# Reading a minibinder interface on a VapC45 PIN-like domain

The target is a VapC45 PIN-like domain-containing protein from Gemmatimonadota, possibly one domain of it: MEFFADRNVGTQIFNTILRQAGLTIHAHQDYFPQSADDVDWLPEVAKRGWPIIGPDLKIAKKPLEVAAVMNSGAALFCLSGGSMSAIAQAENFLRCLPNIRLVLERTERPFIARVYKPNRDDLSDTKTTRVKVKLTLEQWEARNRFGI

The starting design is a 77-residue minibinder with three helices: HPPPRSPAQDQQLLRDIREGLRFLKEPLGGGMSPARILPLIPILMALLETVADAPARRRIERELRAFRAEVRAAAAQ

Predicted structure:
């Protein structure tokens, strides 16, 4: 499986742990300057077909960031728990990977999905509820029927 | 073709390793068993070896080795 890691989540530790688990990780720094705007790099990544791993995205609070993702055609997995260490984020992503795969197989792009941080009861748990699609193409089109 | 790592990138890697080590050392180890922690330590060691600042590298390496010994001891119980 191939993913693109946003500069805000794709630390060397995060990327190395995922690569050691057998994933292909494309790091933002290998393709774009650190200062690249989301509207510029998101379409390039979406065109290559790479699902994106990004920081948590509060859909109701960040309309410009949401629009950049949805207008690019991207598949975005945003990681909740931005205060978690890079190790904790990587381990949680790998635990959720079966559910991430199901979302990729079943959900038309663009979409925004959230990978939820573990709680104590979830640490041995692989439930599908740990990854949720938060914004679908259908919902986006309904929201923007007059604002295209 | 990534550029050579800068001193600022080395310092960020050192901070990330220290934060990760702190996470692994907390009570309950972030909910991770010794068997799940042990494979991560060689990964951190390998990344640490790429850091140019030798005094900082050696200090964190000692912390990682000490922690590995603790995890191995817990795994043997």
């Amino acid at each position: 499986m191939e993913f693109f890691a946003d500069r805000n989540v794709g630390t060397q530790i995060f990327n190395t742990i995922l690569r050691q688990a057998g994933l292909t990780i494309h790091a933002h720094q290998d393709y774009f300057p650190q200062s690249a705007d989301d509207v510029d790099w998101l379409p390039e990544v979406a065109k290559r077909g790479w699902p994106i791993i990004g920081p948590d995205l509060k859909i109701a609070k960040k309309p410009l960031e949401v629009a950049a993702v949805m207008n690019s055609g991207a598949a975005l997995f945003c990681l909740s728990g931005g205060s978690m260490s890079a190790i904790a984020q990587a381990e949680n992503f790998l635990r959720c990977l079966p559910n991430i795969r199901l979302v990729l197989e079943r959900t038309e792009r663009p979409f925004i999905a959230r990978v939820y941080k573990p709680n104590r009861d979830d640490l041995s748990d692989t439930k599908t509820t740990r990854v949720k699609v938060k914004l679908t193409l259908e919902q986006w089109e309904a929201r923007n029927r007059f604002g295209i | 073709h990534p550029p050579p790592r800068s001193p600022a990138q080395d310092q960020q890697l050192l901070r990330d390793i220290r934060e990760g080590l702190r996470f692994l050392k907390e009570p309950l180890g972030g909910g991770m068993s010794p068997a799940r922690i042990l494979p991560l330590i060689p990964i951190l060691m390998a990344l640490l070896e790429t850091v140019a600042d030798a005094p900082a590298r050696r200090r964190i390496e000692r912390e990682l080795r000490a922690f590995r010994a603790e995890v191995r001891a817990a795994a043997a119980q």

The site is largely helical. One side carries the target's Q12, I13, T16, I17 and Q20; the other runs from loop residues M84 and S85 through I87 and A88 to the charged E91 and R95. The binder faces it with its first two helices and the loop between them.

Every structure and outcome here is a computer prediction, with no laboratory measurement behind it. Each round alters the parent sequence, meaning the best design so far.

## The two contact helices and their loop

Round 1. When G20->Y, M32->K, R36->W and L40->N enter the parent sequence, predicted binding declines sharply. In the parent, binder M32 and L40 lie against target E91, and binder R36 forms a salt bridge with it. Tryptophan cannot supply that charge, but the variant has no reliable pose, and the damage cannot be assigned to one substitution.

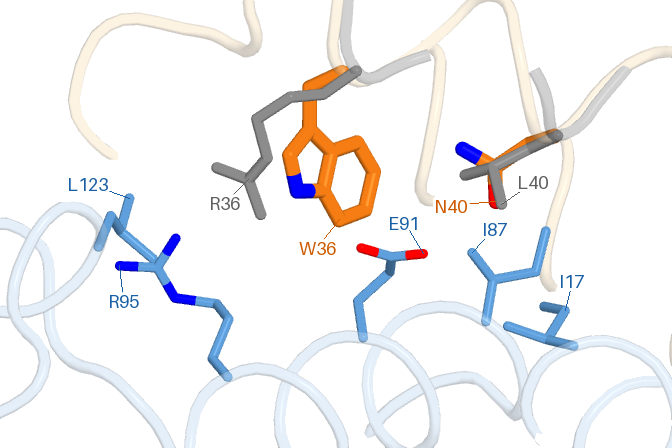
R36->W and L40->N, laid onto the parent's pose near target I17, E91 and R95, with old side chains gray, new ones orange and target residues blue. Throughout, dashed lines are the polar contacts of just the one model drawn; some don't hold up in repeat predictions, and the text doesn't count them.

Round 2. The change is D16->H, I17->M, E19->I and G20->Y, and the modelled hold on the target is much looser. These helix 1 positions only graze the target in the parent, around I13, S85 and I87. The variant cannot be placed with confidence. Tyrosine at binder position 20 is common to both rounds, making it a suspect.

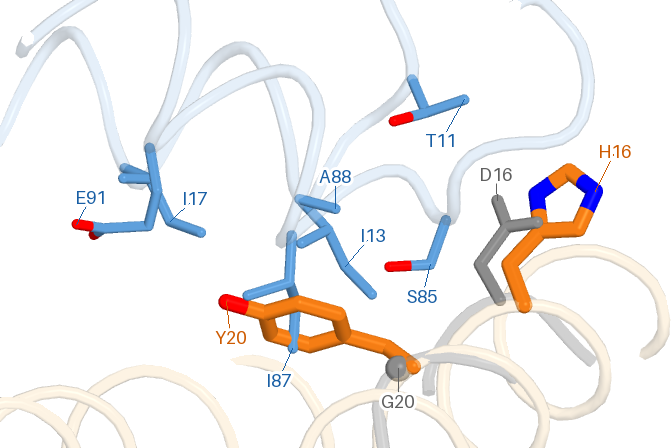
D16->H and G20->Y, laid onto the parent's pose near target I13, S85 and I87.

Round 3. Under R5->L, L13->Q, F23->D and L47->H, predicted binding is far worse. Binder R5 originally hydrogen-bonds to target Q12, while L13, F23 and L47 cover target Q12, I13, I87 and A88. No dependable pose remains, perhaps because so much nonpolar surface turns polar at once.

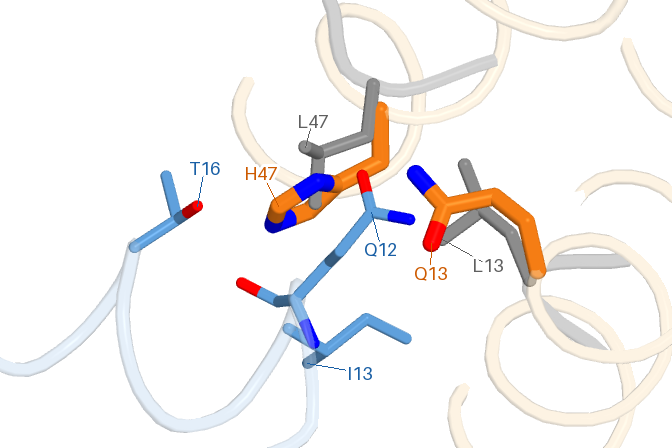
L47->H and L13->Q, laid onto the parent's pose near target Q12, I13 and T16.

Round 4. The binder is changed by R5->D, E19->K, F23->S and G30->I, and what follows is a predicted enhancement. Binder I30 gives a previously unengaged position a nonpolar contact with target A88, and its backbone hydrogen-bonds to target R95. Binder S23 trades the phenylalanine's packing for a hydrogen bond to target S85, K19 reaches the backbone of target S83, and D5 lets go of target Q12. The credit cannot be divided, and all four pass into the new parent sequence.

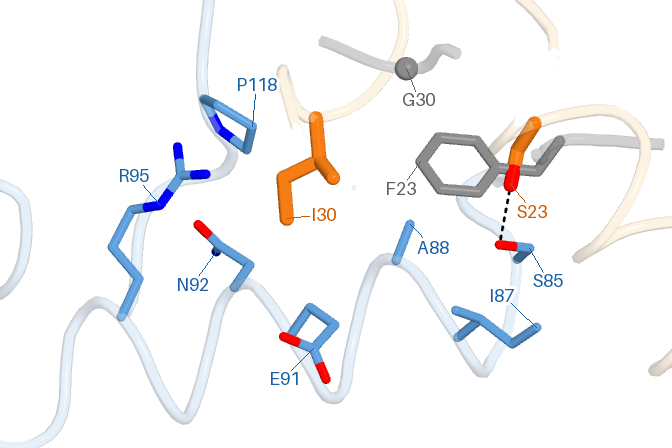
F23->S and G30->I, with target S85, A88 and R95.

Round 5. For L47->H, the computed verdict is a loss. Leucine on binder helix 2 rests against target I13 and T16. Histidine keeps I13, touches Q12 and hydrogen-bonds to T16, but binder D16 and I17 lose contact with target I13. A polar ring probably covers this isoleucine less well than leucine does.

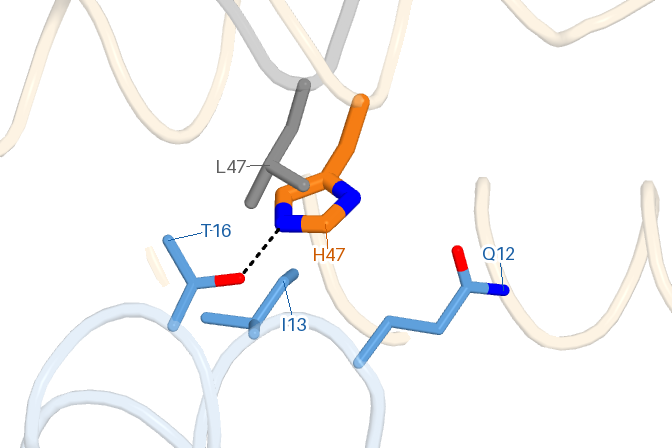
L47->H, with target Q12, I13 and T16.

## Around target S85 and I87

Round 6. D5->L and S23->D are evaluated together, and the prediction is unfavorable. Binder D23 hydrogen-bonds to target S85 as serine did and also reaches its backbone, while L5 only brushes target Q12. These contacts do not explain the decline.

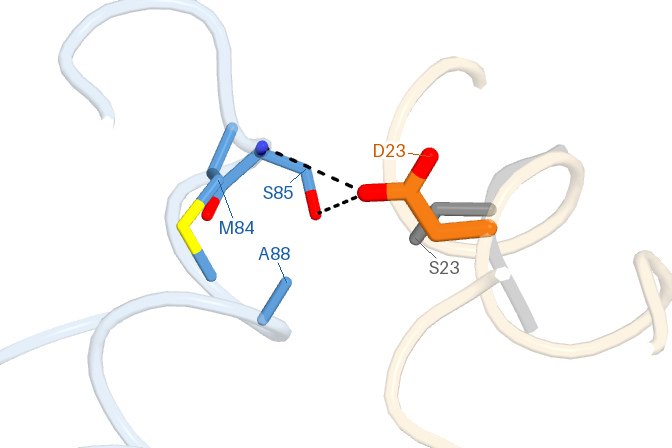
S23->D, with target M84, S85 and A88.

Round 7. When S23->D and L44->M are introduced, predicted binding improves. Binder D23 again engages the side chain and backbone of target S85, and now also lies against A88. Binder M44 keeps the leucine's contact with target I87 but gives up I13. Elsewhere, binder D16 gains target A86 and binder I43 regains target I17, while binder L13 and I17 slip off target I13. Both substitutions are carried forward, though the methionine's own contribution is unknown.

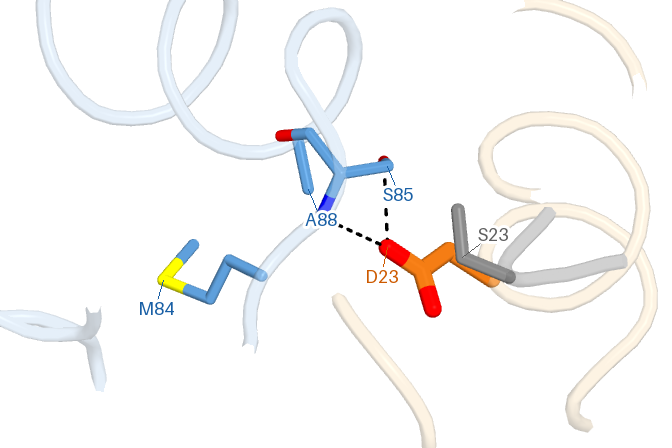
S23->D, with target M84, S85 and A88.

Round 8. With the change M44->W, the modelled hold is much looser. Methionine fits against target I87, whereas tryptophan yields no trustworthy pose. Since leucine and methionine are both accommodated, the likely problem is the bulk of the rigid ring.

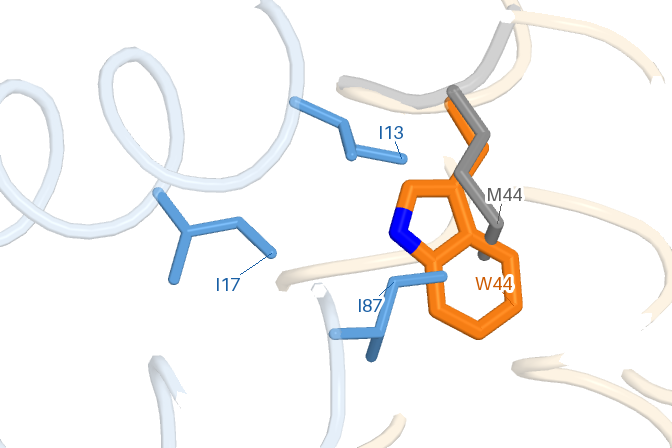
M44->W, with target I13, I17 and I87.

Round 9. Under G20->Q and L40->N, computed binding is far worse. Where glycine scarcely touched the target, binder Q20 contacts I13 and hydrogen-bonds to S85 and the backbone of A86 and I87. Binder N40 stays on target I17 and hydrogen-bonds to E91. However, binder D16 and K19 lose their packing. Burying amides among isoleucines may cost more than the new bonds repay; a longer set of contacts need not mean a better interface.

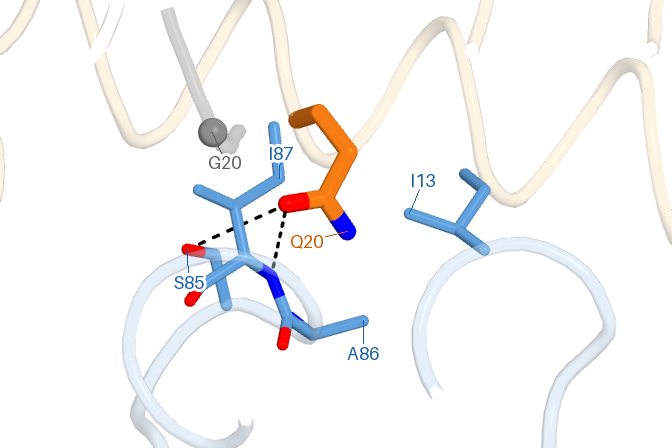
G20->Q, with target I13, S85, A86 and I87.

Round 10. The binder is changed by K19->D, and an enhancement in binding is predicted. Lysine hydrogen-bonded to the backbone of target S83, while aspartate merely skims S85, and binder L24 loses contact with target I87. The contacts offer no explanation for the gain. D19 joins the parent sequence.

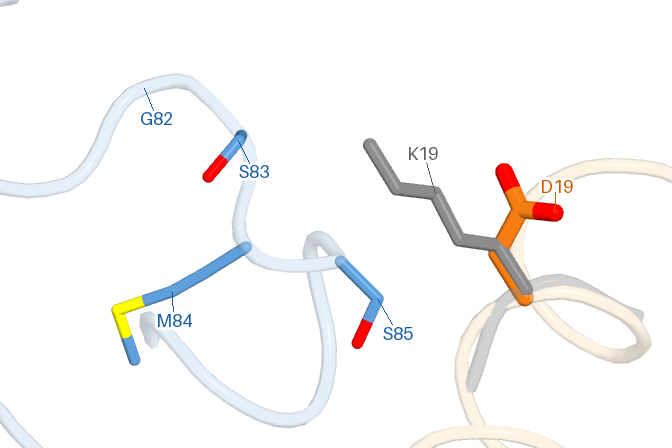
K19->D, with target S83, M84 and S85.

Round 11. For the reversal D23->S, the predicted verdict is a loss. Serine keeps a hydrogen bond to target S85 but gives up both the backbone bond and the contact with A88. This isolates binder position 23, and suggests that the branched carboxylate suits the start of the target's helix better than a short hydroxyl.

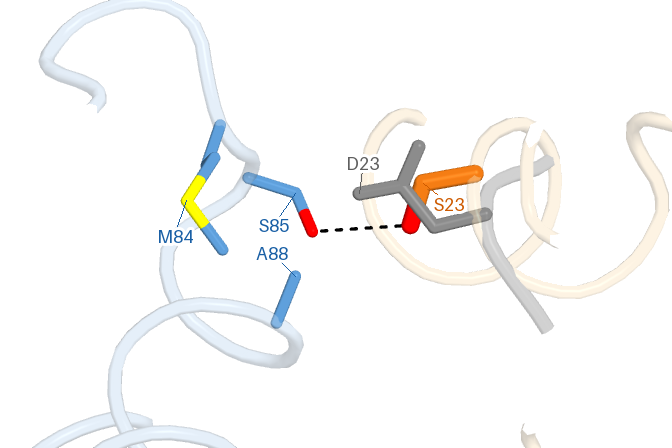
D23->S, with target M84, S85 and A88.

## The periphery and the middle of the interface

Round 12. D5->L is evaluated alone, and the computed call is unfavorable. Aspartate in the binder's N-terminal loop makes no lasting contact, and leucine only grazes target Q12. Binder L24 returns to target I87, so the contacts leave the loss unexplained. Still, the result suggests that L5 was the liability in round 6.

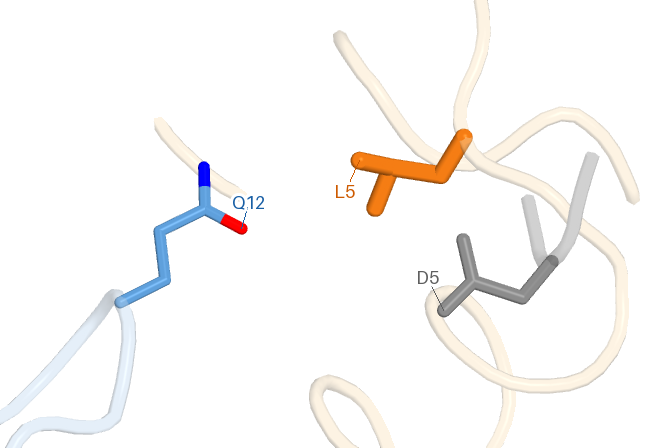
D5->L near target Q12, with the old binder laid onto the new pose.

Round 13. When E63->D and V71->A enter the parent sequence, predicted binding declines. Both sit on binder helix 3, with no stable target contact before or after. Any effect is presumably indirect, perhaps through the binder's fold.

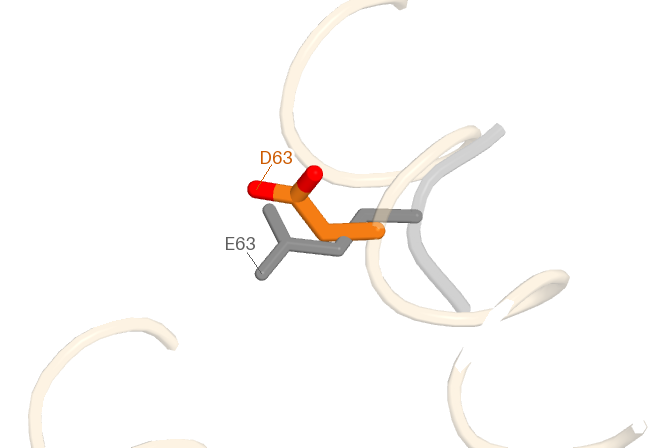
E63->D, with no target residue close enough to draw.

Round 14. The change is G20->L, and the modelled hold is much looser. Binder G20 sits beside target S85 and I87, and with leucine there no convincing pose emerges. Glycine's faint contact may reflect a close approach that leaves little room for a side chain.

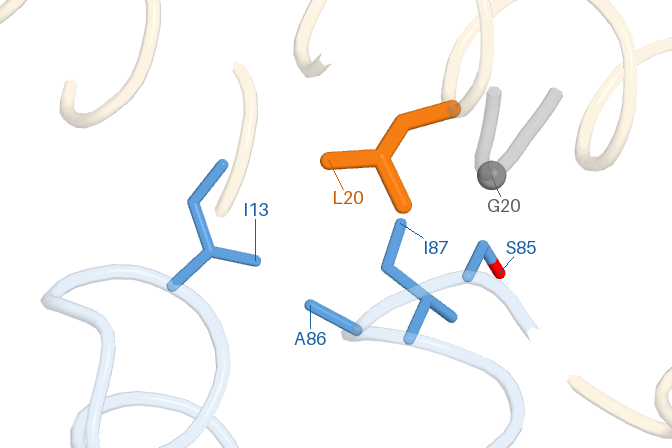
G20->L, with target I13, S85, A86 and I87.

Round 15. Under V71->A alone, predicted binding is worse. Neither residue engages the target, and the loss comes despite new contacts from binder S33 and R36 to target D125. Valine may help support the binder's fold, and its removal could account for round 13.

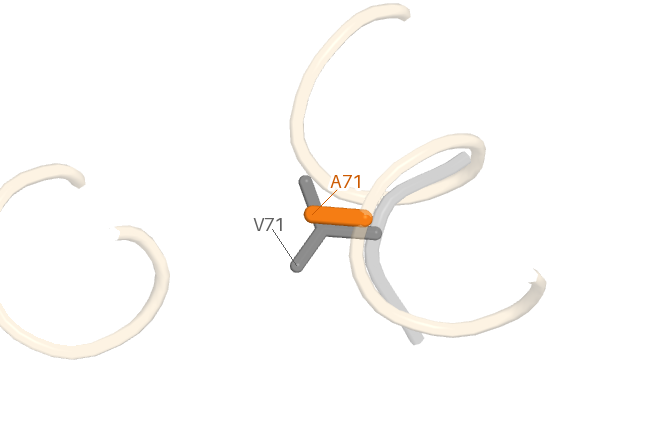
V71->A, with no target residue close enough to draw.

## The connecting loop and its neighbors

Round 16. The binder is changed by L13->D, E26->S, L28->V and M32->I, and a large impairment is predicted. Binder position 13 goes from resting on target I13 to barely reaching Q12. Binder V28 picks up target L123, I32 adds A88 to its contact with E91, and position 26 remains unengaged. Meanwhile, binder D23 loses target A88 and L47 loses T16. Placing a charge beside target I13 is a plausible cause, but is not tested separately.

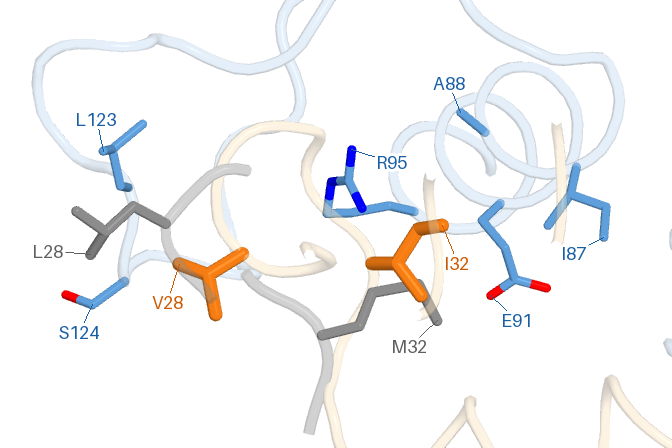
M32->I and L28->V, with target A88, E91 and L123.

Round 17. For I17->L, E26->K, I30->L and R36->H, the computed verdict is a loss. Binder L30 preserves the isoleucine's contacts, L17 settles against target I13, and K26 stays clear of the target. Binder H36, shorter than arginine and mostly uncharged, gives up the salt bridge to target E91, and binder I43 loses target T16 and I17. The missing salt bridge is a likely contributor.

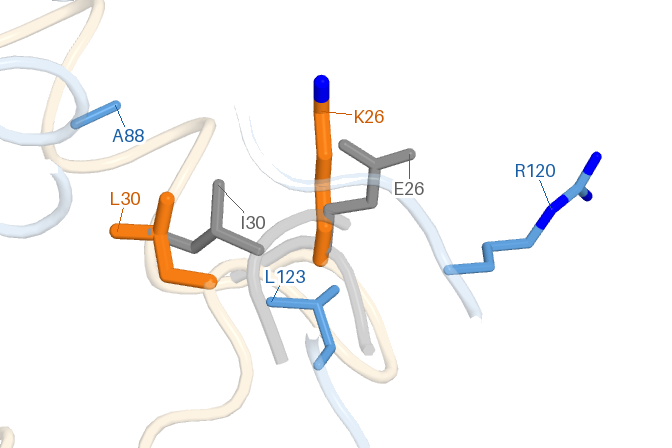
I30->L and E26->K, with target A88, R120 and L123.

## Helix 3 and helix 1

Round 18. A75->L is evaluated, and the predicted effect is neutral. Neither side chain engages the target from this end of binder helix 3, so the extra bulk appears to matter little. The parent sequence keeps alanine.

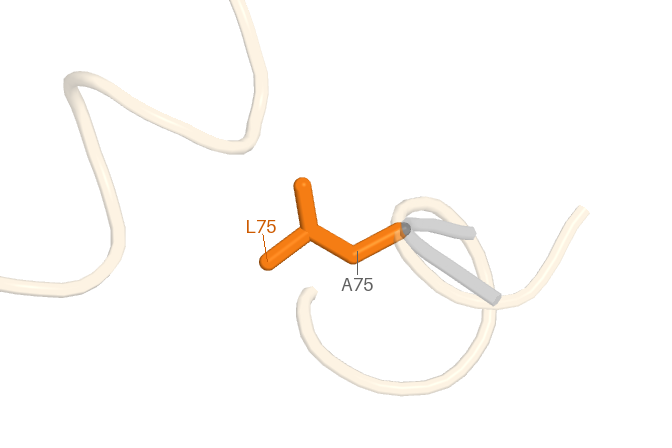
A75->L, with no target residue close enough to draw.

Round 19. When G20->N is introduced, predicted binding declines steeply. Glycine's light touch on target S85 and I87 gives way to a variant with no reliable pose. Polar asparagine fares as badly as nonpolar leucine, which points to size as the problem.

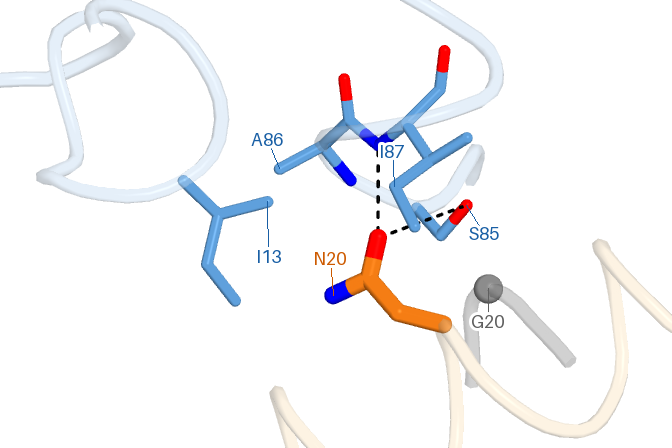
G20->N, with target I13, S85, A86 and I87.

## What the target asks of a binder

The best design comes from round 10 and differs from the start by R5->D, E19->D, F23->D, G30->I and L44->M. It has a confidently modelled interface and is predicted to bind far better than the starting design.

Its sequence is: HPPPDSPAQDQQLLRDIRDGLRDLKEPLGIGMSPARILPLIPIMMALLETVADAPARRRIERELRAFRAEVRAAAAQ

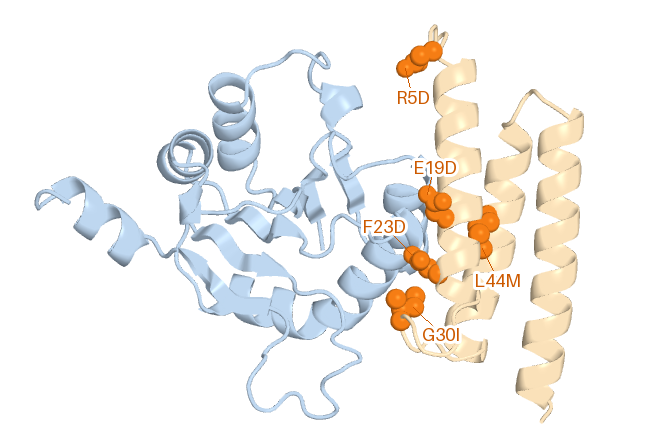
The whole final complex, with the target pale blue, the binder pale orange and side chains that differ from the start as orange spheres.

The predictions favor an aliphatic surface over target I13, T16, I17 and I87, supplied by binder L13, L40, I43, M44 and L47. Beside it, they favor aspartate at binder position 23, hydrogen-bonded to target S85, and glycine at position 20. Binder I30 covers target A88, while M32 and the positively charged R36 meet target E91, although these three are never tested singly. For reasons the contacts do not reveal, aspartate also beats leucine at binder position 5 and lysine at 19, and valine beats alanine at 71.

The predictions argue against adding a side chain at binder position 20, a bulky ring at 44 or histidine at 47, and more tentatively against polar residues at 13 and 40. Extra hydrogen bonds appear to be a poor trade when they disturb the close, nonpolar fit over the target's isoleucines.